# Antibody Fv mutations at the interface with a Bacillus DUF5776 protein

Target, a DUF5776 domain-containing protein from an unclassified Bacillus (possibly a single domain of it): MPGSWINPQNNTSAKTPSTFLIRVKATELWYYNNSDWNAREGTAKKGDVFTVVDTLTVNGSKMYELKSGAYITANPKYVEIV

Starting Fv, numbered sequentially along the heavy (H:) and light (L:) chains, with target residues left unprefixed: VH: QVQLQQPGAELVQPGTSVRLSCKASGYTSTRPYLHWVKQRPGQGLEWIGEISLSNEKPNYNEKFKTKATLTVDKSSSTAYMQLSSLTSEDSAVYYCTRLSLKHPGFKYWGQGTLVTVSA VL: DIQMTQSPASLSASVGETVTITCRASGNVVILLAWYQQKQGKSPQLLVYNTNSLADGVPSRFSGSESGTQYSLKINSLQPEDFGSYYCQHVFLDPYTFGSGTKLELK

Co-folded model of the target and the binder:
């Protein structure tokens, strides 16, 4: 299910970690066009794989920054590291 | 709408350098990566490298590491690729491209810049 | 580096025929395989992402599939607009290498 609304406050630069892959577990999952929980762009579906380039904390919840420029929840209920 | 704007052509002399530009629009300034691809006339596609628009760090295909230098100007959302020590092997169309937000496929492509290296 | 070995290099076919183009990856690309169509003088256009998912607006006569490290693009009932060049690409780990291309020509 889409995550709760979390108001963006300060989206500063994060460390550049090693890249890794995630797979969507949820039947449908919001992705975002910015590091902002209100910036819904569309939905990913179960089985979709993305390359993560950074992990951010946005208004208290973790968000993955994807190489595509999209953002998605880091919640392990909805995504898994491959 | 994501758009990638490239100049159409550059005519340059051997041994010189050229700097190609790719202006991104559609609020791509926080998007992490813009990619560059080479295509010689009548030939296939080669991935040159990528650069993060957020942290400005490039990654290169080893084949192009001494030929290409990738930079960005975050204020104008413009990526640059400098090609050095030009030879006829560098005559090609150069595309900038980026992944779709929805999926890891290169959805958005510039029109390409034709670089012609002539004596 | 993961290399993509694409075959055939060229293919002649008639409108209405079904054709298959293949790419073999030298390593596991974890479904991160795309197919592109390129018309003469134009930028590449994404056809398939994630091995078998059609990009928006791509006709259902196109399909992608996988068997081990071999990936296939199938075009059922070719239409006149399908002639052109086709490339596979993995987007798993840099460098994101392309196959060498397949030129699909009218017989």
């Amino acid at each position: 299910m889409p995550g709760s609304w979390i108001n963006p406050q300060n989206n500063t630069s994060a460390k550049t970690p090693s890249t890794f892959l995630i797979r969507v577990k949820a039947t449908e999952l919001w992705y975002y066009n910015n590091s902002d929980w209100n910036a819904r762009e569309g939905t990913a579906k179960k089985g979709d794989v993305f390359t993560v380039v950074d992990t951010l904390t946005v208004n208290g919840s973790k968000m993955y920054e994807l190489k595509s420029g999209a953002y998605i929840t880091a919640n392990p209920k909805y995504v898994e590291i491959v | 709408q994501v758009q990638l704007q490239q100049p159409g052509a550059e005519l340059v002399q051997p041994g010189t350098s050229v700097r190609l530009s790719c202006k991104a629009s559609g609020y791509t300034s926080t998007r992490p990566y813009l990619h560059w691809v080479k295509q010689r006339p009548g030939q296939g596609l080669e991935w040159i490298g990528e650069i993060s628009l957020s942290n400005e760090k490039p990654n290169y295909n080893e084949k192009f590491k001494t030929k290409a230098t990738l930079t960005v100007d975050k204020s104008s959302s413009t990526a640059y690729m400098q090609l050095s020590s030009l030879t006829s092997e560098d005559s090609a169309v150069y595309y900038c491209t980026r992944l779709s937000l929805k999926h890891p496929g290169f959805k958005y492509w510039g029109q390409g810049t034709l670089v012609t290296v002539s004596a | 580096d993961i290399q993509m070995t694409q075959s055939p290099a060229s293919l002649s076919a008639s409108v209405g025929e079904t054709v298959t183009i293949t790419c073999r990856a030298s390593g596991n690309v974890v479904i991160l395989l795309a197919w592109y169509q390129q018309k003469q003088g134009k930028s590449p256009q994404l056809l398939v992402y994630n091995t078998n998912s059609l990009a928006d607006g791509v006709p259902s006569r196109f399909s992608g599939s996988e068997s081990g490290t071999q990936y296939s693009l199938k075009i059922n009932s070719l239409q006149p607009e399908d002639f052109g060049s086709y490339y596979c690409q993995h987007v798993f780990l840099d460098p994101y290498t392309f196959g060498s291309g397949t030129k699909l020509e009218l017989k």

All structures and effects on binding described here are computed predictions, and none has been tested by experiment.

## The CDR-L3 and CDR-H1 loops

Design 1 puts isoleucine in place of L:Val91 in CDR-L3, and predicted affinity is essentially unchanged. The valine only grazes Thr51, and the isoleucine makes no persistent contact with the target. Elsewhere, H:Thr28 comes to rest against Asn33. Position 91 seems too peripheral for one extra methylene to matter, and the starting Fv remains the parent.

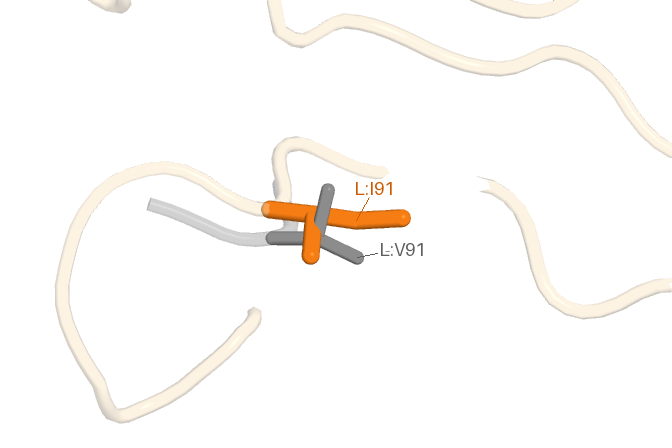
Isoleucine in place of L:Val91, with the old side chain in gray and the new one in orange; target residues, blue in the close-ups, are too distant to appear here. In every panel, a dashed line is a polar contact in that particular model; the discussion ignores those that don't recur across predictions.

Histidine in place of H:Tyr33 in CDR-H1, design 2, is expected to hurt. The tyrosine lies against Val53 and Lys67, whereas the histidine variant cannot be placed on the target with confidence. A smaller, more polar ring may cover these side chains less well, but no reliable contacts are available to check this. Tyrosine stays.

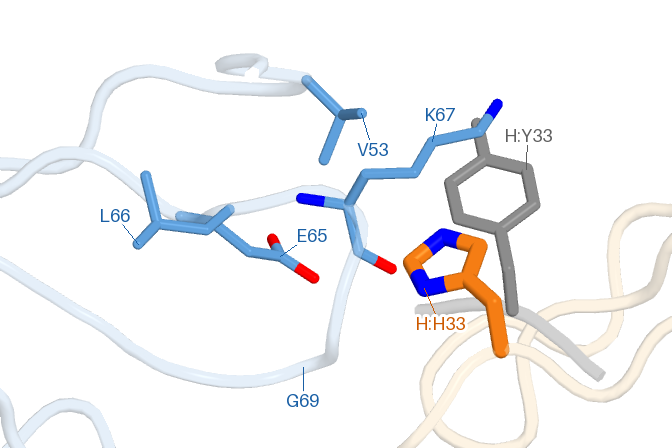
Histidine in place of H:Tyr33, shown with target Val53, Glu65, Leu66, Lys67 and Gly69.

## CDR-H3 and the Leu21 patch

Design 3 combines glycine in place of H:Pro32, tyrosine in place of H:Leu101, glutamine in place of H:Pro104 and tyrosine in place of L:Val30. Predicted affinity increases greatly. In CDR-H3, H:Tyr101 keeps the leucine's contacts with Glu41, Gly69 and Ala70 and extends to Tyr31, Asn33 and Ser68. Where H:Pro104 merely brushed Val49, the glutamine packs against Phe50 and hydrogen-bonds to Thr51.

In CDR-H1, H:Gly32 is about as loosely engaged as the proline, skimming Lys67 as well as Ser68 and Gly69, but the adjacent H:Arg31 now meets Asn34 and Tyr71. In CDR-L1, L:Tyr30 rests on Leu21 as the valine did. Removing two prolines may let the loops settle closer to the target, although no single mutation can be credited. All four are carried forward in the new parent.

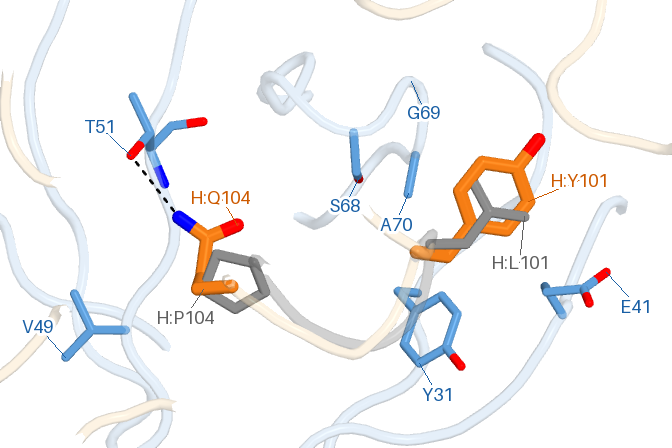
Tyrosine in place of H:Leu101 and glutamine in place of H:Pro104, shown with target Tyr31, Glu41, Val49, Thr51 and Ser68 to Ala70.

With phenylalanine in place of L:Tyr30, design 4 shows no appreciable change in predicted affinity. The ring still covers Leu21 and also reaches Val82. Both are aliphatic strand residues, so the tyrosine hydroxyl probably has little to offer them. The parent keeps its tyrosine.

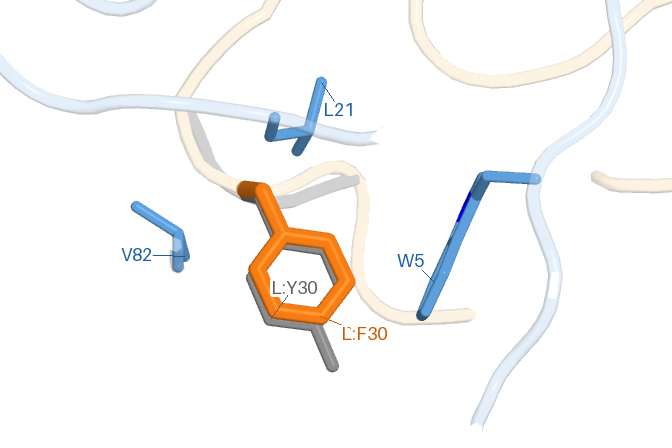
Phenylalanine in place of L:Tyr30, shown with target Trp5, Leu21 and Val82.

## The Lys67 loop and the strand before it

Phenylalanine in place of H:Tyr33, design 5, is expected neither to help nor to hurt. In the parent, the tyrosine packs against Lys67 and the two residues share a main-chain hydrogen bond. Phenylalanine preserves the packing but loses that bond, and H:Arg31 leaves Asn34. The hydroxyl and both lost contacts therefore appear dispensable. The mutation is not adopted.

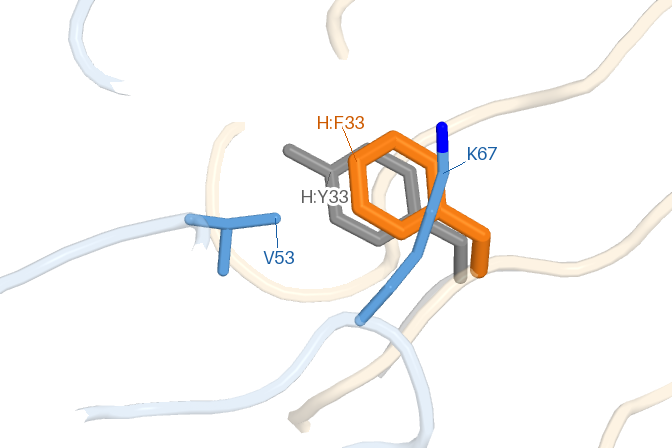
Phenylalanine in place of H:Tyr33, shown with target Val53 and Lys67.

Design 6 has serine in place of H:Tyr33, and predicted affinity decreases. The short side chain makes only glancing contact with Lys67. L:Phe92 gains a contact with Trp5, while H:Arg31 again leaves Asn34. Because that last change also occurs with phenylalanine, the likelier cost is the missing ring along the hydrocarbon stem of the lysine. The parent is retained.

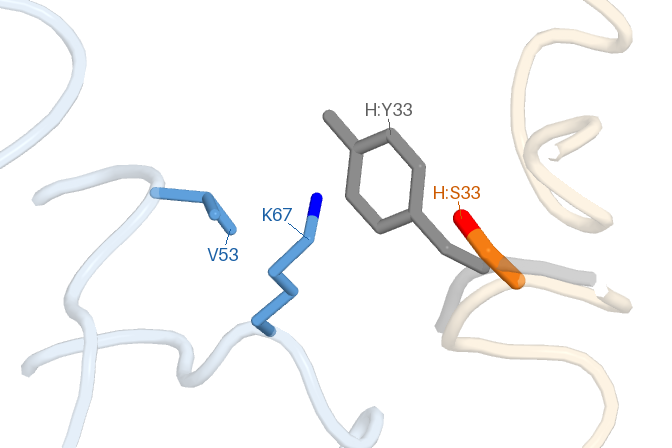
Serine in place of H:Tyr33, shown with target Val53 and Lys67.

Leucine in place of H:Tyr33, design 7, is also expected to hurt. It keeps both the packing and the main-chain bond with Lys67, but the lysine loses its salt bridge to H:Glu50 and its hydrogen bond to L:Tyr96, gaining a bond to the backbone of L:Val91. The H:Arg31 contact with Asn34 is again absent. Hydrophobicity alone seems insufficient: a flat six-membered ring may hold Lys67 where its polar partners can reach it. Leucine is discarded.

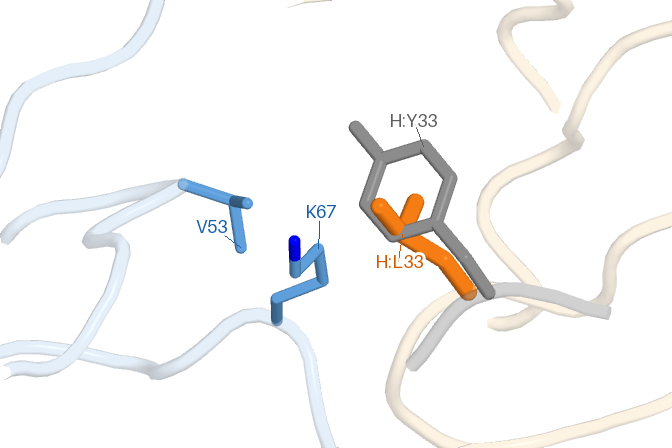
Leucine in place of H:Tyr33, shown with target Val53 and Lys67.

In design 8, serine in place of H:Gln104 leaves predicted affinity about level. The glutamine's packing on Phe50 and hydrogen bond to Thr51 give way to a hydrogen bond with the backbone of Val49. This strand apparently accommodates polar side chains of different lengths, each finding its own partner. Glutamine remains in the parent.

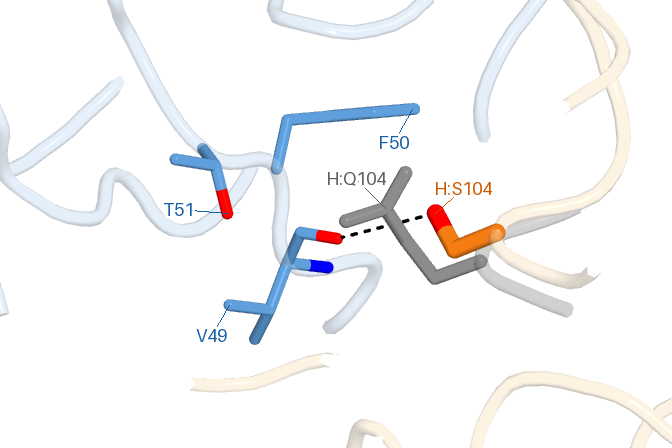
Serine in place of H:Gln104, shown with target Val49, Phe50 and Thr51.

Design 9 introduces asparagine in place of H:Gly32, histidine in place of H:Tyr33, arginine in place of H:Lys102 and leucine in place of H:Gln104. Predicted affinity decreases sharply. The parent uses these positions to approach the Lys67 loop, Tyr31, Phe50 and Thr51, but the variant has no dependable binding geometry to compare. Histidine was unfavorable alone in design 2, and a leucine side chain cannot hydrogen-bond to Thr51, yet the loss cannot be apportioned among the four. None is kept.

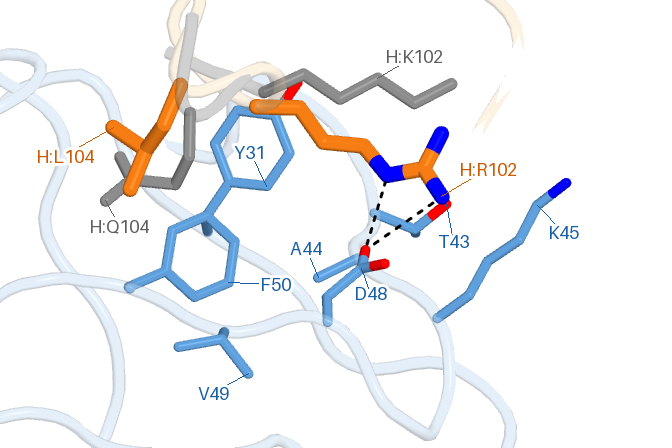
Arginine in place of H:Lys102 and leucine in place of H:Gln104, shown with target Tyr31, Thr43 to Lys45 and Asp48 to Phe50.

## CDR-H2, CDR-L2 and the target's acidic residues

Arginine in place of H:Ser52 in CDR-H2, design 10, is expected to help. The serine has no lasting contact with the target, whereas arginine packs against Val53 and forms a salt bridge with Glu65. Its length and charge plausibly suit a surface where a hydrophobic residue lies near a carboxylate. This design becomes the parent.

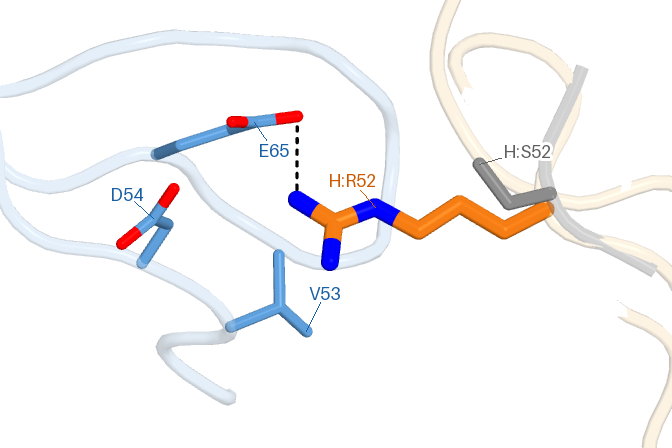
Arginine in place of H:Ser52, shown with target Val53, Asp54 and Glu65.

Design 11 places asparagine in place of L:Ser53 in CDR-L2, with little effect on predicted affinity. The serine is unengaged, and the asparagine hydrogen-bonds to Asp48. Such a bond at the rim of an interface may do little more than replace one to water. The mutation is not carried forward.

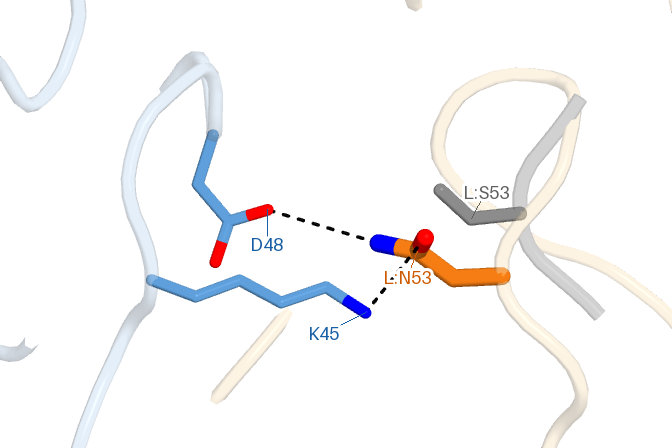
Asparagine in place of L:Ser53, shown with target Lys45 and Asp48.

## Around Ser68 and Glu41

Design 12 carries histidine in place of H:Tyr33, glutamate in place of H:Leu99, arginine in place of H:Ser100 and valine in place of L:Leu32. Together they are expected to hurt. The histidine packs on Lys67 and bonds to its backbone, but lacks the contact that tyrosine makes with Val53 in this parent. H:Glu99 retains the leucine's contact with Ser68 and loses Lys67, while H:Arg100, like the serine, only grazes Ser68.

The shorter L:Val32 holds Leu21 but no longer reaches Val49. H:Tyr101 also leaves Gly69, and L:Asn50 gains a bond to the Val49 backbone. Thinner nonpolar packing at several sites is a reasonable explanation, though the individual effects are unresolved. The parent stands.

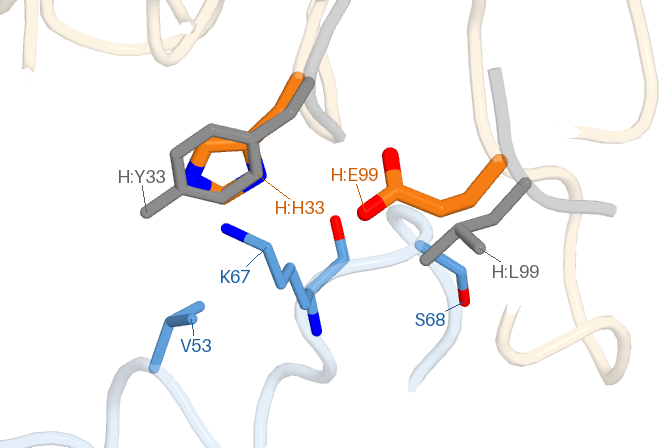
Histidine in place of H:Tyr33 and glutamate in place of H:Leu99, shown with target Val53, Lys67 and Ser68.

Predicted affinity decreases in design 13, which has asparagine in place of H:Arg98 in CDR-H3. The arginine bonds to the Ser68 backbone in the starting Fv but only brushes that residue in the parent. Asparagine makes no steady contact, and L:Ser53 gains a hydrogen bond to Lys45. These small differences do not explain the result; the arginine, which is retained, may support the shape of the loop.

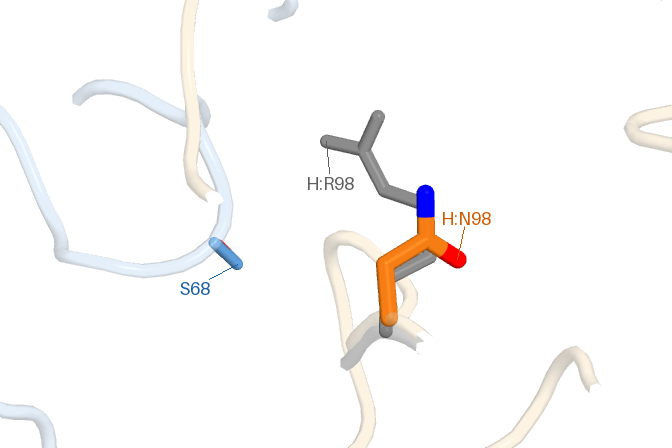
Asparagine in place of H:Arg98, shown with target Ser68.

Design 14 brings together valine in place of H:Thr28, aspartate in place of H:Tyr101, lysine in place of L:Leu32 and arginine in place of L:Tyr96, and is expected to hurt substantially. Of the tyrosine's broad footprint, H:Asp101 keeps only Tyr31 and Glu41, losing the Ser68 backbone bond and setting its negative charge beside the glutamate. L:Arg96 still packs on Lys67 but trades a hydrogen bond for a close approach of two positive charges.

L:Lys32 maintains contact with Leu21 and Val49, though it brings a charge to a nonpolar patch. Neither residue at heavy-chain position 28 engages the target. The two like-charge pairs are plausible causes, but neither is tested separately, and all four mutations are dropped.

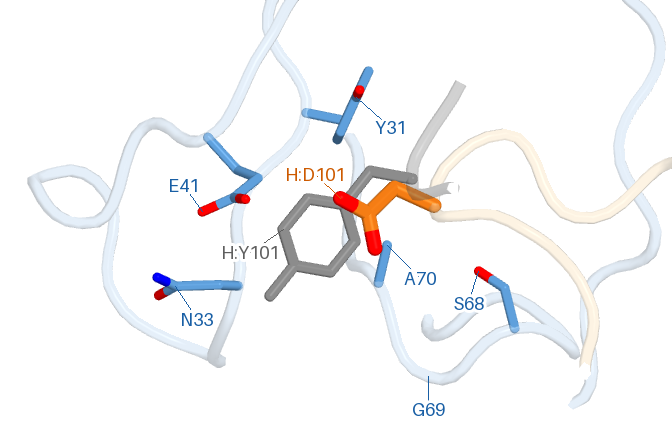
Aspartate in place of H:Tyr101, shown with target Tyr31, Asn33, Glu41 and Ser68 to Ala70.

Leucine in place of H:Tyr101, design 15, restores the starting residue and leaves predicted affinity much the same. Leucine gives up Tyr31 and Asn33 but keeps Glu41, Ser68, Gly69 and Ala70, along with the backbone hydrogen bond to Ser68. H:Arg31 adds a hydrogen bond to Asn34. The ring's extra reach thus seems unnecessary, suggesting that the gain in design 3 owes more to the other mutations. Tyrosine stays in the parent.

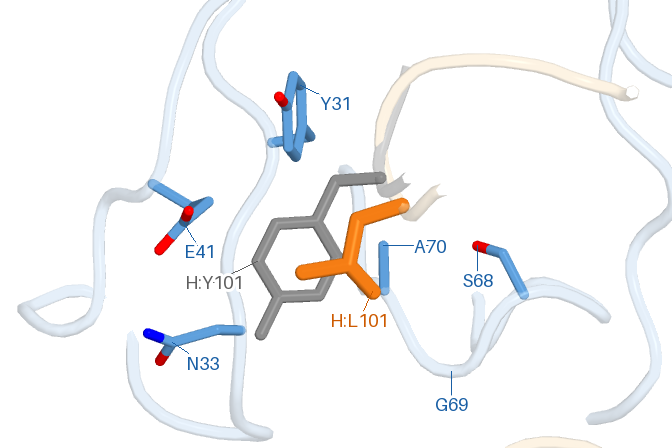
Leucine in place of H:Tyr101, shown with target Tyr31, Asn33, Glu41 and Ser68 to Ala70.

## The heavy-chain face from Glu65 to Thr51

Design 16 has lysine in place of H:Ser54 in CDR-H2, and predicted affinity increases. The serine makes no regular contact, whereas the lysine joins H:Arg52 in pairing with Glu65. H:Arg31 shifts away from Tyr71 to pack on Asn33 and form a salt bridge with Glu41, H:Gln104 adds a bond to the Thr51 backbone, and H:Tyr101 releases Tyr31 and Asn33. Better charge complementarity probably underlies the gain, though the accompanying rearrangement may contribute. This design is the new parent.

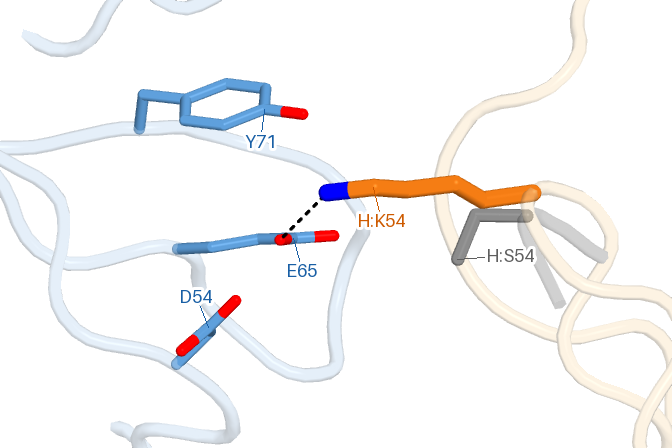
Lysine in place of H:Ser54, shown with target Asp54, Glu65 and Tyr71.

Design 17 uses lysine in place of H:Arg31, methionine in place of H:Leu99, leucine in place of H:Tyr101 and glutamate in place of H:Gln104. No clear change in predicted affinity follows. H:Lys31 keeps the bond to the Asn33 backbone but loses the arginine's packing, its bond to the Gly69 backbone and its salt bridge with Glu41. H:Leu101 preserves the tyrosine's contacts and adds Asn33 and Ala70.

H:Met99 covers Lys67 and Ser68 as leucine does, and H:Glu104 reproduces the glutamine's contacts with Phe50 and Thr51. These largely conservative mutations seem tolerated as a set, although gains and losses may cancel. They are not adopted.

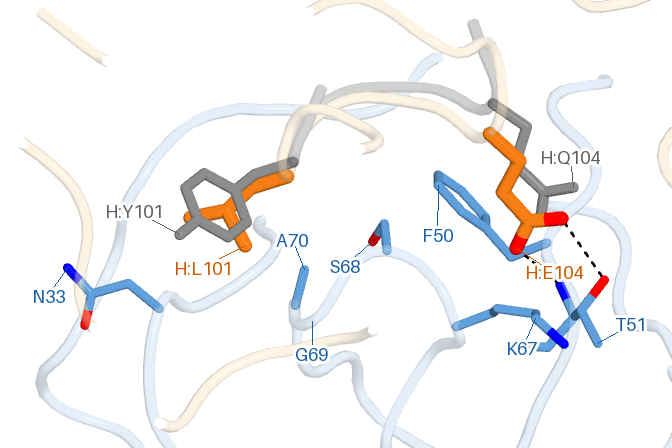
Leucine in place of H:Tyr101 and glutamate in place of H:Gln104, shown with target Asn33, Phe50, Thr51 and Lys67 to Ala70.

## The resulting interface

Design 16 is the best overall, with a confidently modeled interface and a predicted affinity far above that of the starting Fv. It carries H:Gly32, H:Arg52, H:Lys54, H:Tyr101, H:Gln104 and L:Tyr30.

Its sequence is: VH: QVQLQQPGAELVQPGTSVRLSCKASGYTSTRGYLHWVKQRPGQGLEWIGEIRLKNEKPNYNEKFKTKATLTVDKSSSTAYMQLSSLTSEDSAVYYCTRLSYKHQGFKYWGQGTLVTVSA VL: DIQMTQSPASLSASVGETVTITCRASGNVYILLAWYQQKQGKSPQLLVYNTNSLADGVPSRFSGSESGTQYSLKINSLQPEDFGSYYCQHVFLDPYTFGSGTKLELK

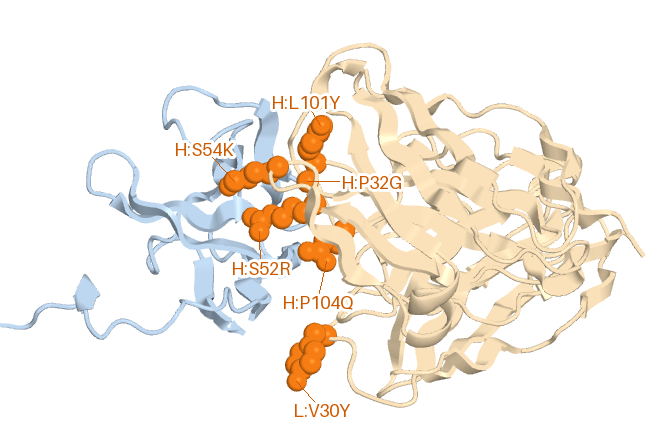
The whole final complex, with the target in pale blue, the Fv in pale orange and the side chains that differ from the start as orange spheres.

The predictions favor a binder that encloses Lys67, with tyrosine or phenylalanine at heavy-chain position 33, nonpolar packing from H:Leu99, a salt bridge from H:Glu50 and a hydrogen bond from L:Tyr96. They also favor long, positively charged side chains at CDR-H2 positions 52 and 54, facing Glu65. In CDR-H3, position 101 takes tyrosine or leucine against Glu41 and the Ser68 loop, and position 104 suits a hydrogen-bonding side chain along Val49 to Thr51. H:Arg31 and H:Lys102 extend the interface to Asn33, Glu41 and Tyr31, while L:Tyr30, L:Ile31, L:Leu32 and L:Phe92 supply hydrophobic cover for Leu21, Val49 and Val82.

The models disfavor histidine, serine or leucine in place of H:Tyr33, and asparagine in place of H:Arg98. On the weaker evidence of combined mutations, they also argue against a negative charge beside Glu41, a positive charge beside Lys67, and shortened or charged side chains on the Leu21 and Val49 patch.